The starting design was a helical minibinder of 75 residues that lay across helices of a bAvd-like domain-containing protein from the Parcubacteria group.

Target: MSNFTSKPPPPQQISIPIVEHITRLYSEIYQFGKKIPKRDRFGLLARIENYCLACLELSLEATFTKSQNKSFILDKLQIKIEIIKRLARLGWNLKIIEQAKYLELETRLQTISKMTTGWLKYLDQKSRN

Starting binder: MSRIERIAKRVSDRVFREEFGISDEEVRRNPELFSAVYYMAVGAAIGADSEDEYDEAAEEIVVDRLEEIRREAAQ

Co-folded model of the target and the binder:
């Protein structure tokens, strides 16, 4: 019924910083991909994009899963973040990604990793009490 | 800024000033130090918010991180 009143419903948004940062990471990589040759866009960059989407899925899954299972999900998230870092570094070494863009991506990946670690440390601390 | 981020900022600022005696100007001169502490505090706050448990866990995590950074700098 709601949409027929000509007023959009208010946005229902759960603002979770780690999810927002991963979303921005994907968006930055997607927009960067438009600037590079198809060979690299559908090769290395596509692989990086897929890992970023997996990270987004894991971060959302951790949000909605019971606390006993969150640590396992966040461990997987951290592994995928490390994989993205290594693929981005490969892109820099192959001259696919310029140094300035590589440093931007690395900074955001480190930010996401820090938040993941903080969440994991909280869960570890809670389980010891 | 989200509620989680505001809480993380407040906790980080308090720990810098009150537990470690690090001035606001020293933090501003060292954005990597701030970033290392703040985003870890955000992660802890995400965890605590989902469990309705906050404050002391996030502060303890920030204190531990700062002690770790100091040990590494002393080597």
């Amino acid at each position: 019924m709601s949409n027929f009143t000509s007023k959009p419903p208010p946005p229902q948004q759960i603002s979770i910083p780690i999810v927002e940062h991963i979303t921005r990471l994907y968006s930055e990589i997607y927009q960067f991909g438009k600037k590079i040759p198809k060979r690299d866009r559908f090769g290395l960059l596509a692989r990086i994009e897929n890992y970023c989407l997996a990270c987004l899925e894991l971060s959302l899954e951790a949000t909605f899963t019971k606390s006993q299972n969150k640590s396992f999900i966040l461990d997987k998230l951290q592994i995928k973040i490390e994989i993205i870092k290594r693929l981005a570094r490969l892109g820099w070494n192959l001259k696919i990604i310029e140094q300035a863009k590589y440093l931007e991506l690395e900074t955001r990946l480190q930010t996401i990793s820090k938040m993941t670690t903080g969440w994991l440390k909280y869960l570890d601390q809670k389980s010891r009490n | 800024m989200s509620r989680i981020e505001r809480i993380a900022k407040r906790v980080s600022d308090r720990v810098f000033r009150e537990e470690f005696g690090i001035s606001d100007e020293e933090v501003r001169r060292n954005p990597e130090l701030f970033s290392a502490v703040y985003y870890m505090a955000v992660g802890a706050a995400i965890g605590a918010d989902s469990e309705d448990e906050y404050d002391e866990a996030a502060e303890e995590i920030v204190v531990d991180r700062l002690e770790e950074i100091r040990r590494e700098a002393a080597q």

Every structure here, and every gain, loss or lack of effect, was computed rather than measured.

The binder's third helix ran through the middle of the interface, with Tyr39, Met40, Val42 and Ile46 covering a target surface that included Pro17, Met115, Trp119 and Lys121. On one flank, Ile4 and Glu5 of helix 1 met the target's Pro17. On the other, helix 4 reached the target's Lys121, Tyr122, Gln125 and Lys126. Each mutant was built on the best design so far, the incumbent, and judged against it.

The first mutant, Met40Thr/Gly47Phe, changed helix 3, where the methionine rested on target Thr117 and Lys121 and the glycine grazed target Trp119 and Tyr122. It was predicted to be strongly deleterious, and no reliable complex emerged. Lost methionine packing or crowding by the new ring could have been responsible.

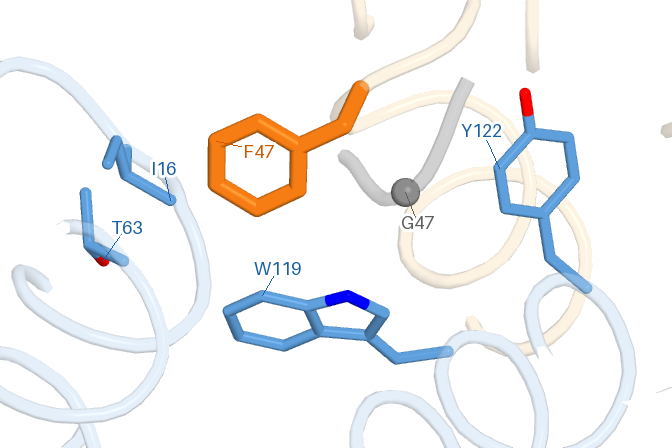
Gly47Phe, with the old residue in gray, the new one in orange and target residues, including Trp119 and Tyr122, in blue. Each close-up shows one of several predicted models, with close polar atoms joined by dashes; the text counts only contacts that most of the models share.

Met40Ser/Ala48Phe replaced the same methionine along with a loop alanine that lay against target Tyr122. This pair was also predicted to be strongly deleterious, leaving the binder without a convincing placement. Both mutants had shortened Met40, but neither separated that change from the addition of a bulky ring.

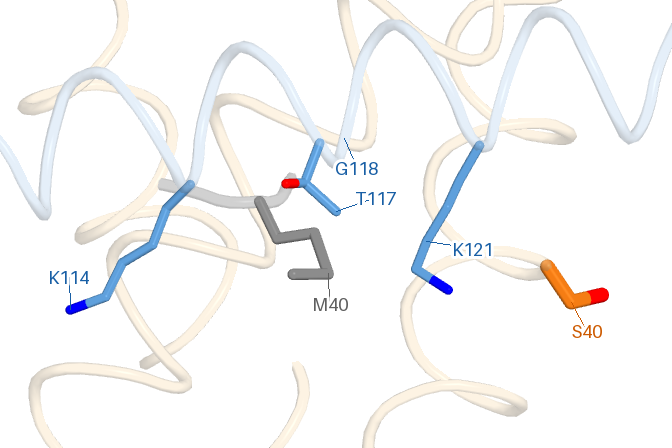
Met40Ser overlaid on the earlier pose, near target Lys114, Thr117 and Lys121.

Gly43Tyr altered the middle of helix 3, where the glycine just brushed target Met115, Gly118 and Trp119. The predicted effect was severely deleterious. The tyrosine did contact target Gly118, Trp119 and Tyr122, but the binder shifted, pulling Ile4, Tyr39 and Met40 off target Pro17, Thr111 and Thr117, respectively. The ring probably acted as a wedge between closely apposed helices.

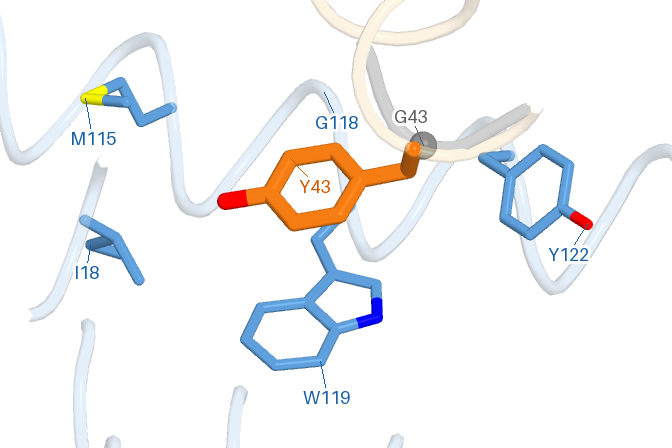
Gly43Tyr, with the old binder overlaid on the new pose, beside target Gly118, Trp119 and Tyr122.

In Glu5Phe/Ala73Glu, the outgoing glutamate had touched target Pro17 while sitting near the like charge of target Glu20; the alanine, on helix 4, had no lasting contact. The mutant was predicted to be beneficial and became the incumbent. Phe5 lay against target Pro17 and His21. Elsewhere, Met40 reached target Lys114, Ala44 met target Tyr122 and Asp64 formed a salt bridge with target Lys121, although binder Glu53 and Glu60 lost their hydrogen bonds. Ring packing and relief of repulsion may have helped, but a contribution from binder Glu73 could not be excluded.

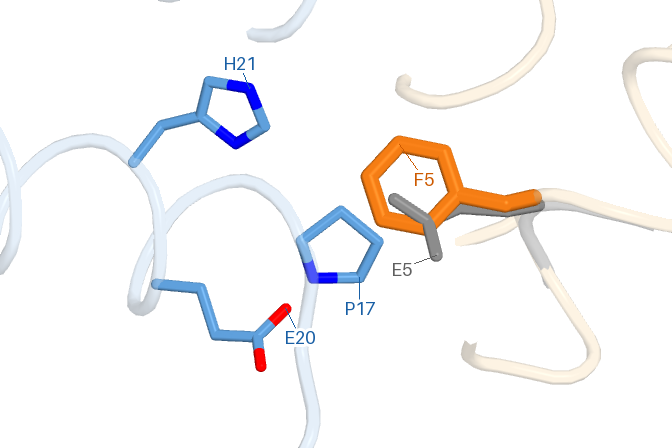
Glu5Phe beside target Pro17, Glu20 and His21.

Phe5Tyr/Ala44Gln added a hydroxyl to that ring and lengthened the helix 3 residue touching target Tyr122. It was predicted to be highly deleterious, with no dependable binding mode. A glutamine may have been too large for the alanine's space, though its effect was not isolated.

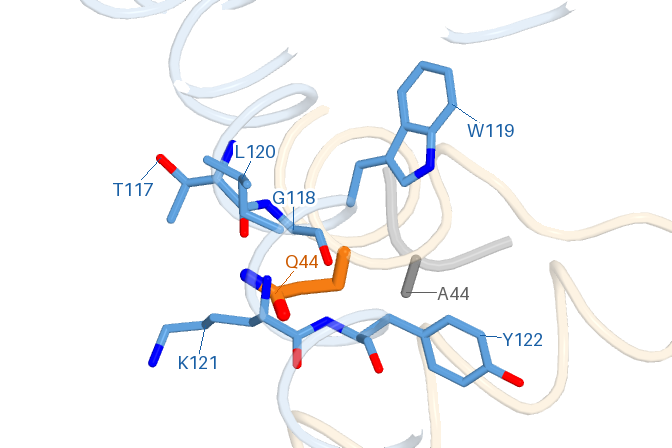
Ala44Gln superimposed on the earlier pose, among target Gly118, Lys121 and Tyr122.

Next came Gly43Val/Ile61Tyr, at the glycine facing target Gly118 and a helix 4 isoleucine that leaned on target Lys121 and Tyr122. The prediction was strongly deleterious, and the binder's position became uncertain. Valine branches right beside the backbone and may have held the helices apart; the tyrosine could have added strain of its own.

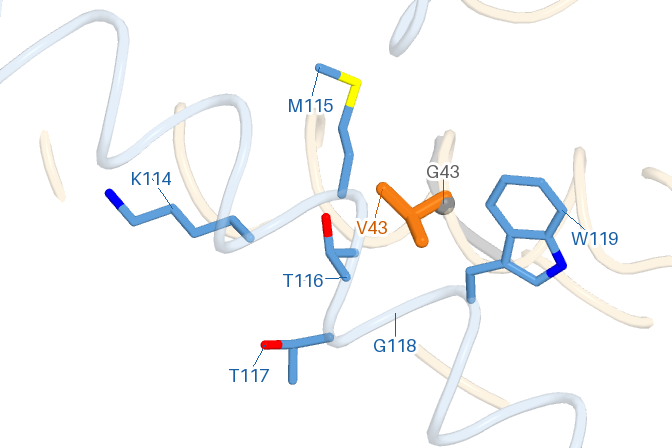
Gly43Val placed on the earlier pose, opposite target Met115, Gly118 and Trp119.

Tyr39Trp/Ala44Val enlarged the tyrosine lying on target Thr111 and Met115 and the alanine beside target Tyr122. It was predicted to be deleterious. Trp39 kept the old partners and added target His21 and Lys114, while Val44 touched target Gly118 in place of Tyr122. However, Met40 left target Lys114, Ala57 left target Tyr122, and the salt bridge from binder Asp64 broke. Local gains seemed to come at the expense of the wider fit.

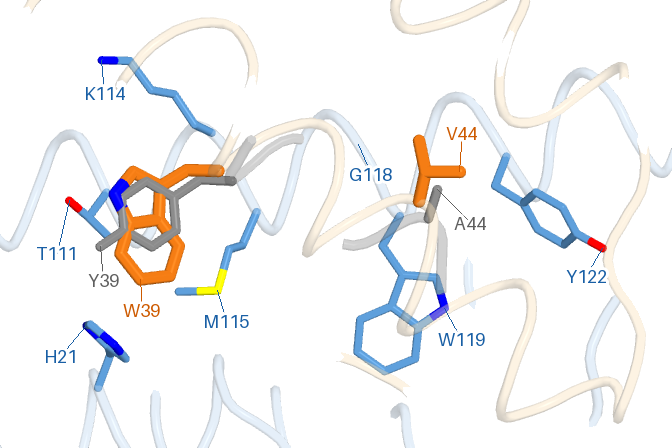
Tyr39Trp/Ala44Val with target His21, Thr111, Lys114, Met115, Gly118 and Tyr122.

Ala44Ser/Ile61Tyr exchanged residues that both bore on target Tyr122, the isoleucine also touching target Lys121. The combination was predicted to be severely deleterious and gave no trustworthy complex. This patch may prefer compact, nonpolar partners, but the cost could not be assigned to either mutation.

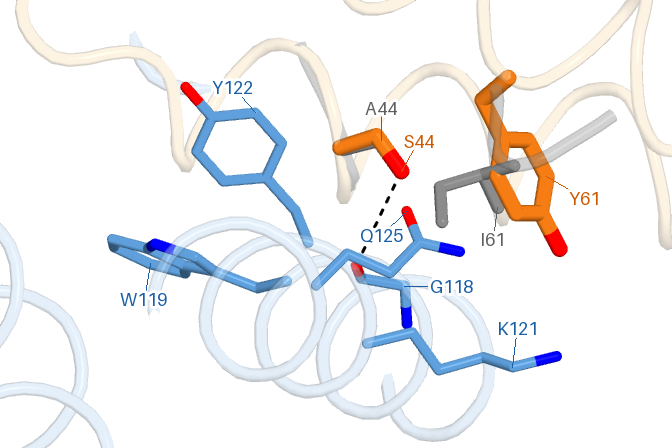
Ala44Ser/Ile61Tyr near target Gly118, Lys121, Tyr122 and Gln125.

Gly47Ala added a methyl group where helix 3 skimmed target Trp119, Tyr122 and Leu123. It was predicted to be strongly deleterious. The alanine nestled against the target's Trp119 and Tyr122, so the contacts alone did not explain the loss. Since alanine ordinarily suits a helix better than glycine does, I suspect a shortage of room against the target.

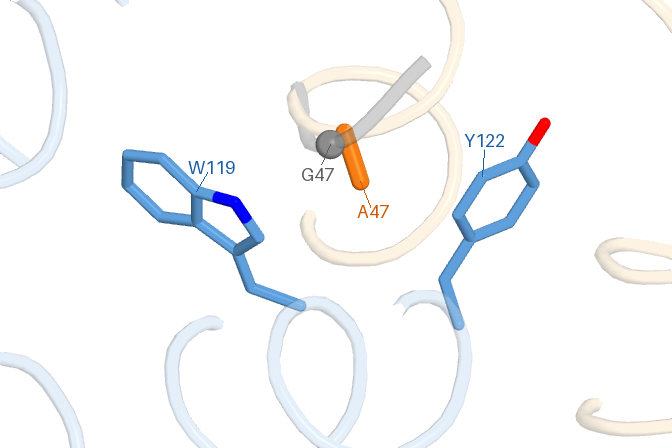
Gly47Ala next to target Trp119 and Tyr122.

On helix 1, Ile4Val/Phe5Leu trimmed the side chains covering target Pro17 and, in the phenylalanine's case, His21. The predicted result was highly deleterious. Both replacements still reached target Pro17, but the His21 contact vanished, as did those from binder Ala36, Ala44 and Asp64 to target Lys114, Tyr122 and Lys121. Hydrogen bonds gained elsewhere apparently did not compensate. Smaller residues at this edge may have changed how the whole binder settled.

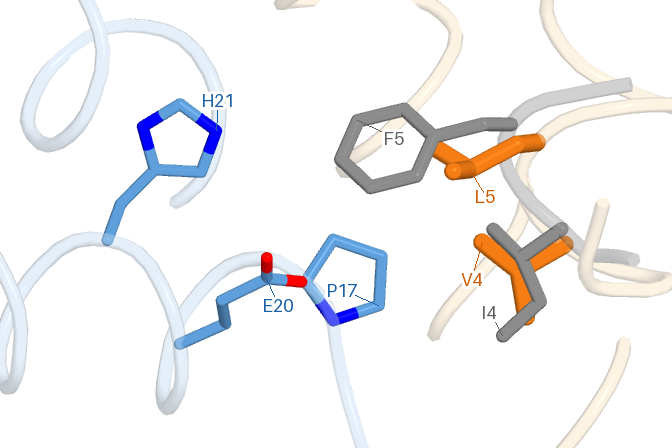
Ile4Val/Phe5Leu alongside target Pro17, Glu20 and His21.

Gly43Trp put an indole where the glycine lightly touched target Met115, Gly118 and Trp119. It was predicted to be strongly deleterious, and no credible docked arrangement remained. As with tyrosine here, steric obstruction was the likeliest cause.

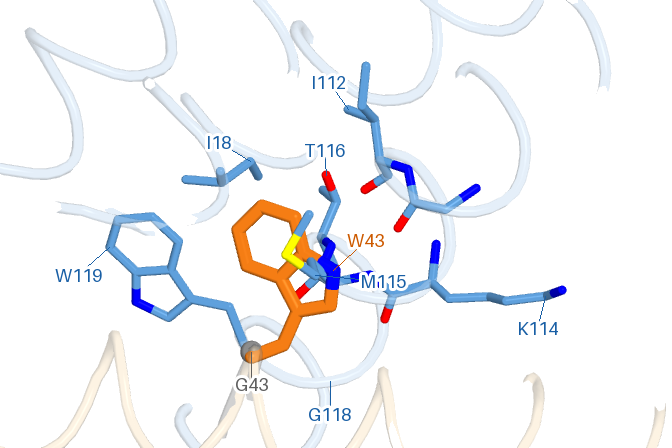
Gly43Trp overlaid on the earlier pose, amid target Ile18, Met115, Gly118 and Trp119.

Phe5Val/Gly43Gln swapped the ring on target Pro17 and His21 for a branched side chain and placed an amide opposite target Gly118. This was predicted to be severely deleterious, with no well-defined complex. Glutamine's flexibility may not have overcome the lack of space, although the change on helix 1 clouded that reading.

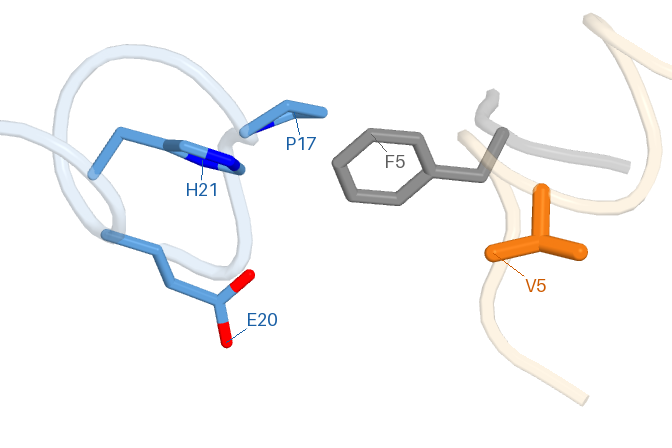
Phe5Val set on the earlier pose, by target Pro17, Glu20 and His21.

Gly43Tyr/Ala48Phe introduced aromatic rings at the same glycine and at the loop alanine, which by now only grazed target Tyr122. The mutant was predicted to be strongly deleterious and could not be placed with confidence. Given its earlier behavior alone, the tyrosine may have been enough to cause this.

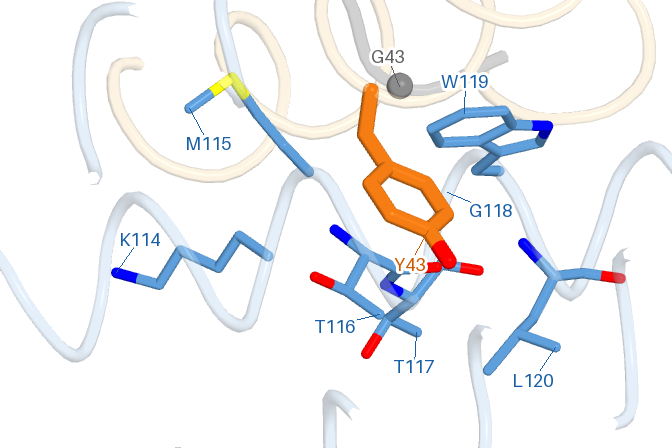
Gly43Tyr superimposed on the earlier pose, facing target Met115, Gly118 and Trp119.

Gly47Asp/Asp64Glu changed the glycine near target Trp119, Tyr122 and Leu123 and lengthened the acid paired with target Lys121. The prediction was highly deleterious, with the binding geometry unresolved. A carboxylate in that tight, largely nonpolar spot would probably pay for both its bulk and its lost water, and the longer acid might also have disturbed the salt bridge.

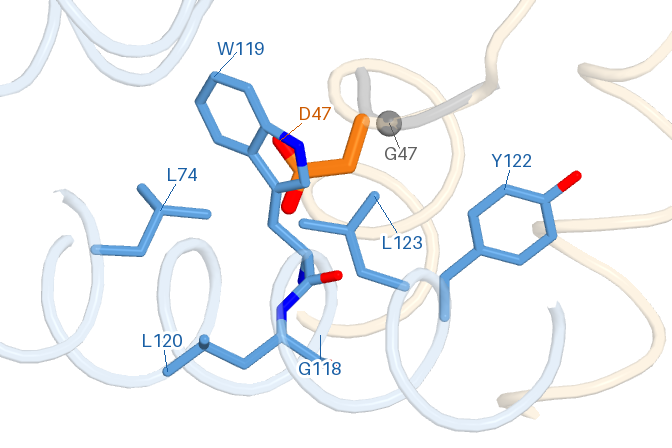
Gly47Asp laid over the earlier pose, near target Trp119, Tyr122 and Leu123.

Glu53Arg reversed a charge on helix 4, at a residue that made only glancing contact with target Tyr122 in the incumbent. It was predicted to be strongly beneficial and was carried forward. The arginine had no persistent partner on the target, so direct contacts did not account for the gain. It may have eased repulsion within a very acidic stretch of the binder.

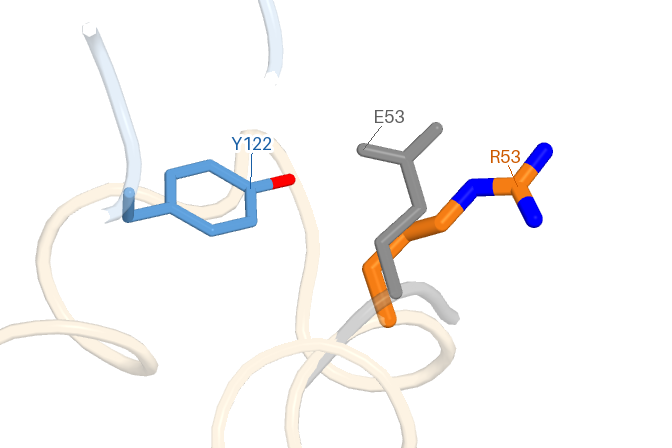
Glu53Arg shown with target Tyr122.

Phe5Glu/Glu60Leu restored the original residue at binder position 5, where the phenylalanine no longer held a steady contact in the new incumbent, and replaced a helix 4 glutamate that brushed target Tyr122 and Gln125. Predicted to be beneficial, this mutant took over as incumbent. Leu60 packed against both of those residues, and Glu5 touched target Pro17 and hydrogen-bonded to target His21, despite the nearby target Glu20. Met40 also gained target Gly118, while Ile46 lost target Ile16. Leucine plausibly made a better neighbor for the tyrosine ring, but either mutation could have supplied the benefit.

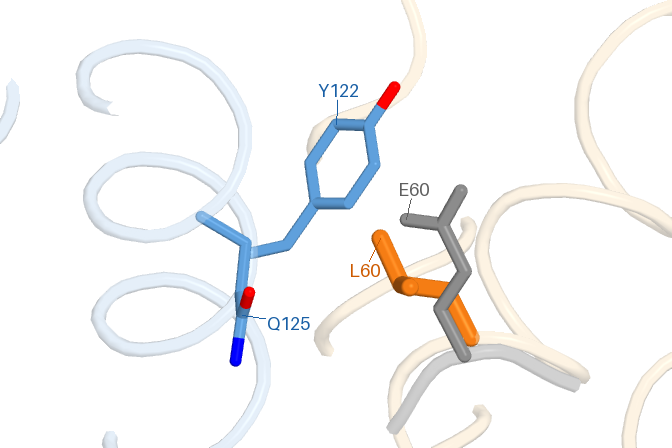
Glu60Leu beside target Tyr122 and Gln125.

Gly43Glu brought an acid to the position skimming target Met115, Gly118 and Trp119. It was predicted to be severely deleterious and yielded no reliable placement. Crowding again seemed likely, perhaps compounded by burial of a charge.

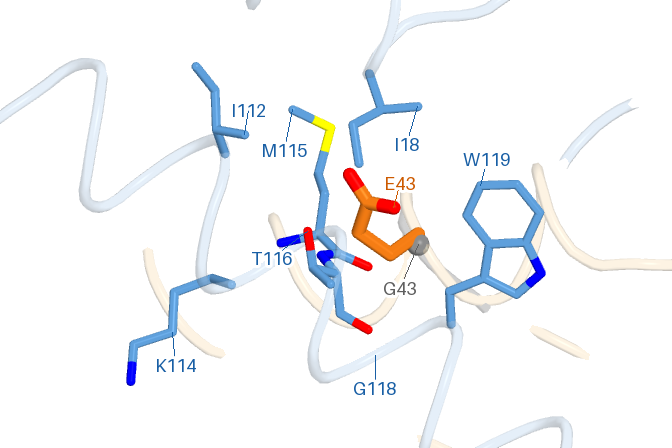
Gly43Glu placed on the earlier pose, among target Ile18, Met115, Gly118 and Trp119.

Glu5Tyr/Gly43Ile replaced the glutamate contacting target Pro17 and His21, together with that same glycine. The pair was predicted to be strongly deleterious, again without a convincing complex. Losing the glutamate's hydrogen bond may have mattered, but the outcome matched that of every other mutant with a side chain at binder position 43.

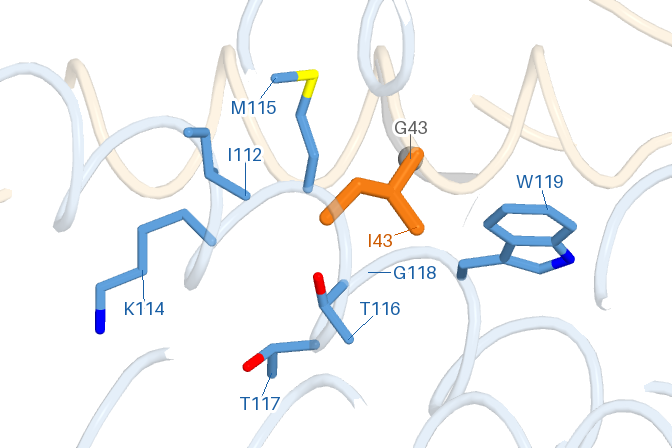
Gly43Ile overlaid on the earlier pose, opposite target Met115, Gly118 and Trp119.

The best design overall therefore carried Glu53Arg/Glu60Leu/Ala73Glu, with position 5 back at glutamate. Together these mutations were predicted to be strongly beneficial relative to the start, and the interface was modelled with confidence.

Final binder: MSRIERIAKRVSDRVFREEFGISDEEVRRNPELFSAVYYMAVGAAIGADSEDRYDEAAELIVVDRLEEIRREEAQ

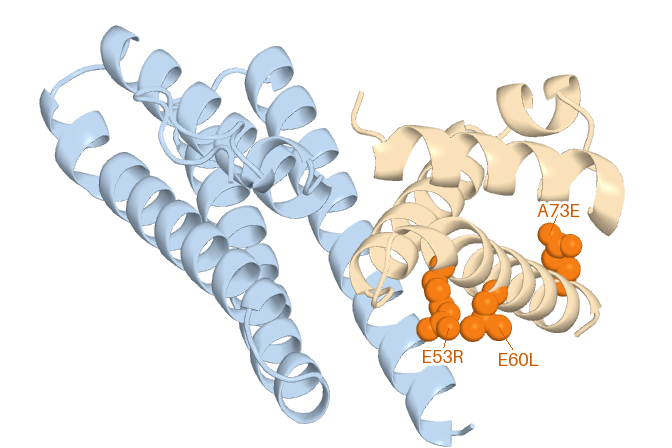
The final complex, with the target in pale blue, the binder in pale orange and side chains that differ from the start as orange spheres.

Against this target, the predictions favored a binder whose third helix could approach very closely, with glycine at position 43 opposite target Gly118 and at position 47 beside target Trp119 and Tyr122. Around them, the interface rested on nonpolar and aromatic side chains: Tyr39 on target Thr111 and Met115, Met40 along target Lys114, Gly118 and Lys121, and a small Ala44 against target Tyr122. Binder Val42 and Ile46, never mutated, covered the target's Pro17, Ile18, Met115 and Trp119.

On the flanks, the favored design set Ile4 on target Pro17 and gave position 5 a side chain able to reach target His21. Its Ala57, Leu60 and Ile61 surrounded target Tyr122, its Asp64 and Glu68 paired with target Lys121, and its Asp49 paired with target Lys126. Arginine was preferred to glutamate at binder position 53, even without a steady contact. The predictions argued most clearly against any side chain at binder positions 43 and 47, even a methyl at the latter. More tentatively, because these changes came only in pairs, they disfavored shortening the binder's Ile4 or Met40 and enlarging its Tyr39, Ala44, Ala48 or Ile61.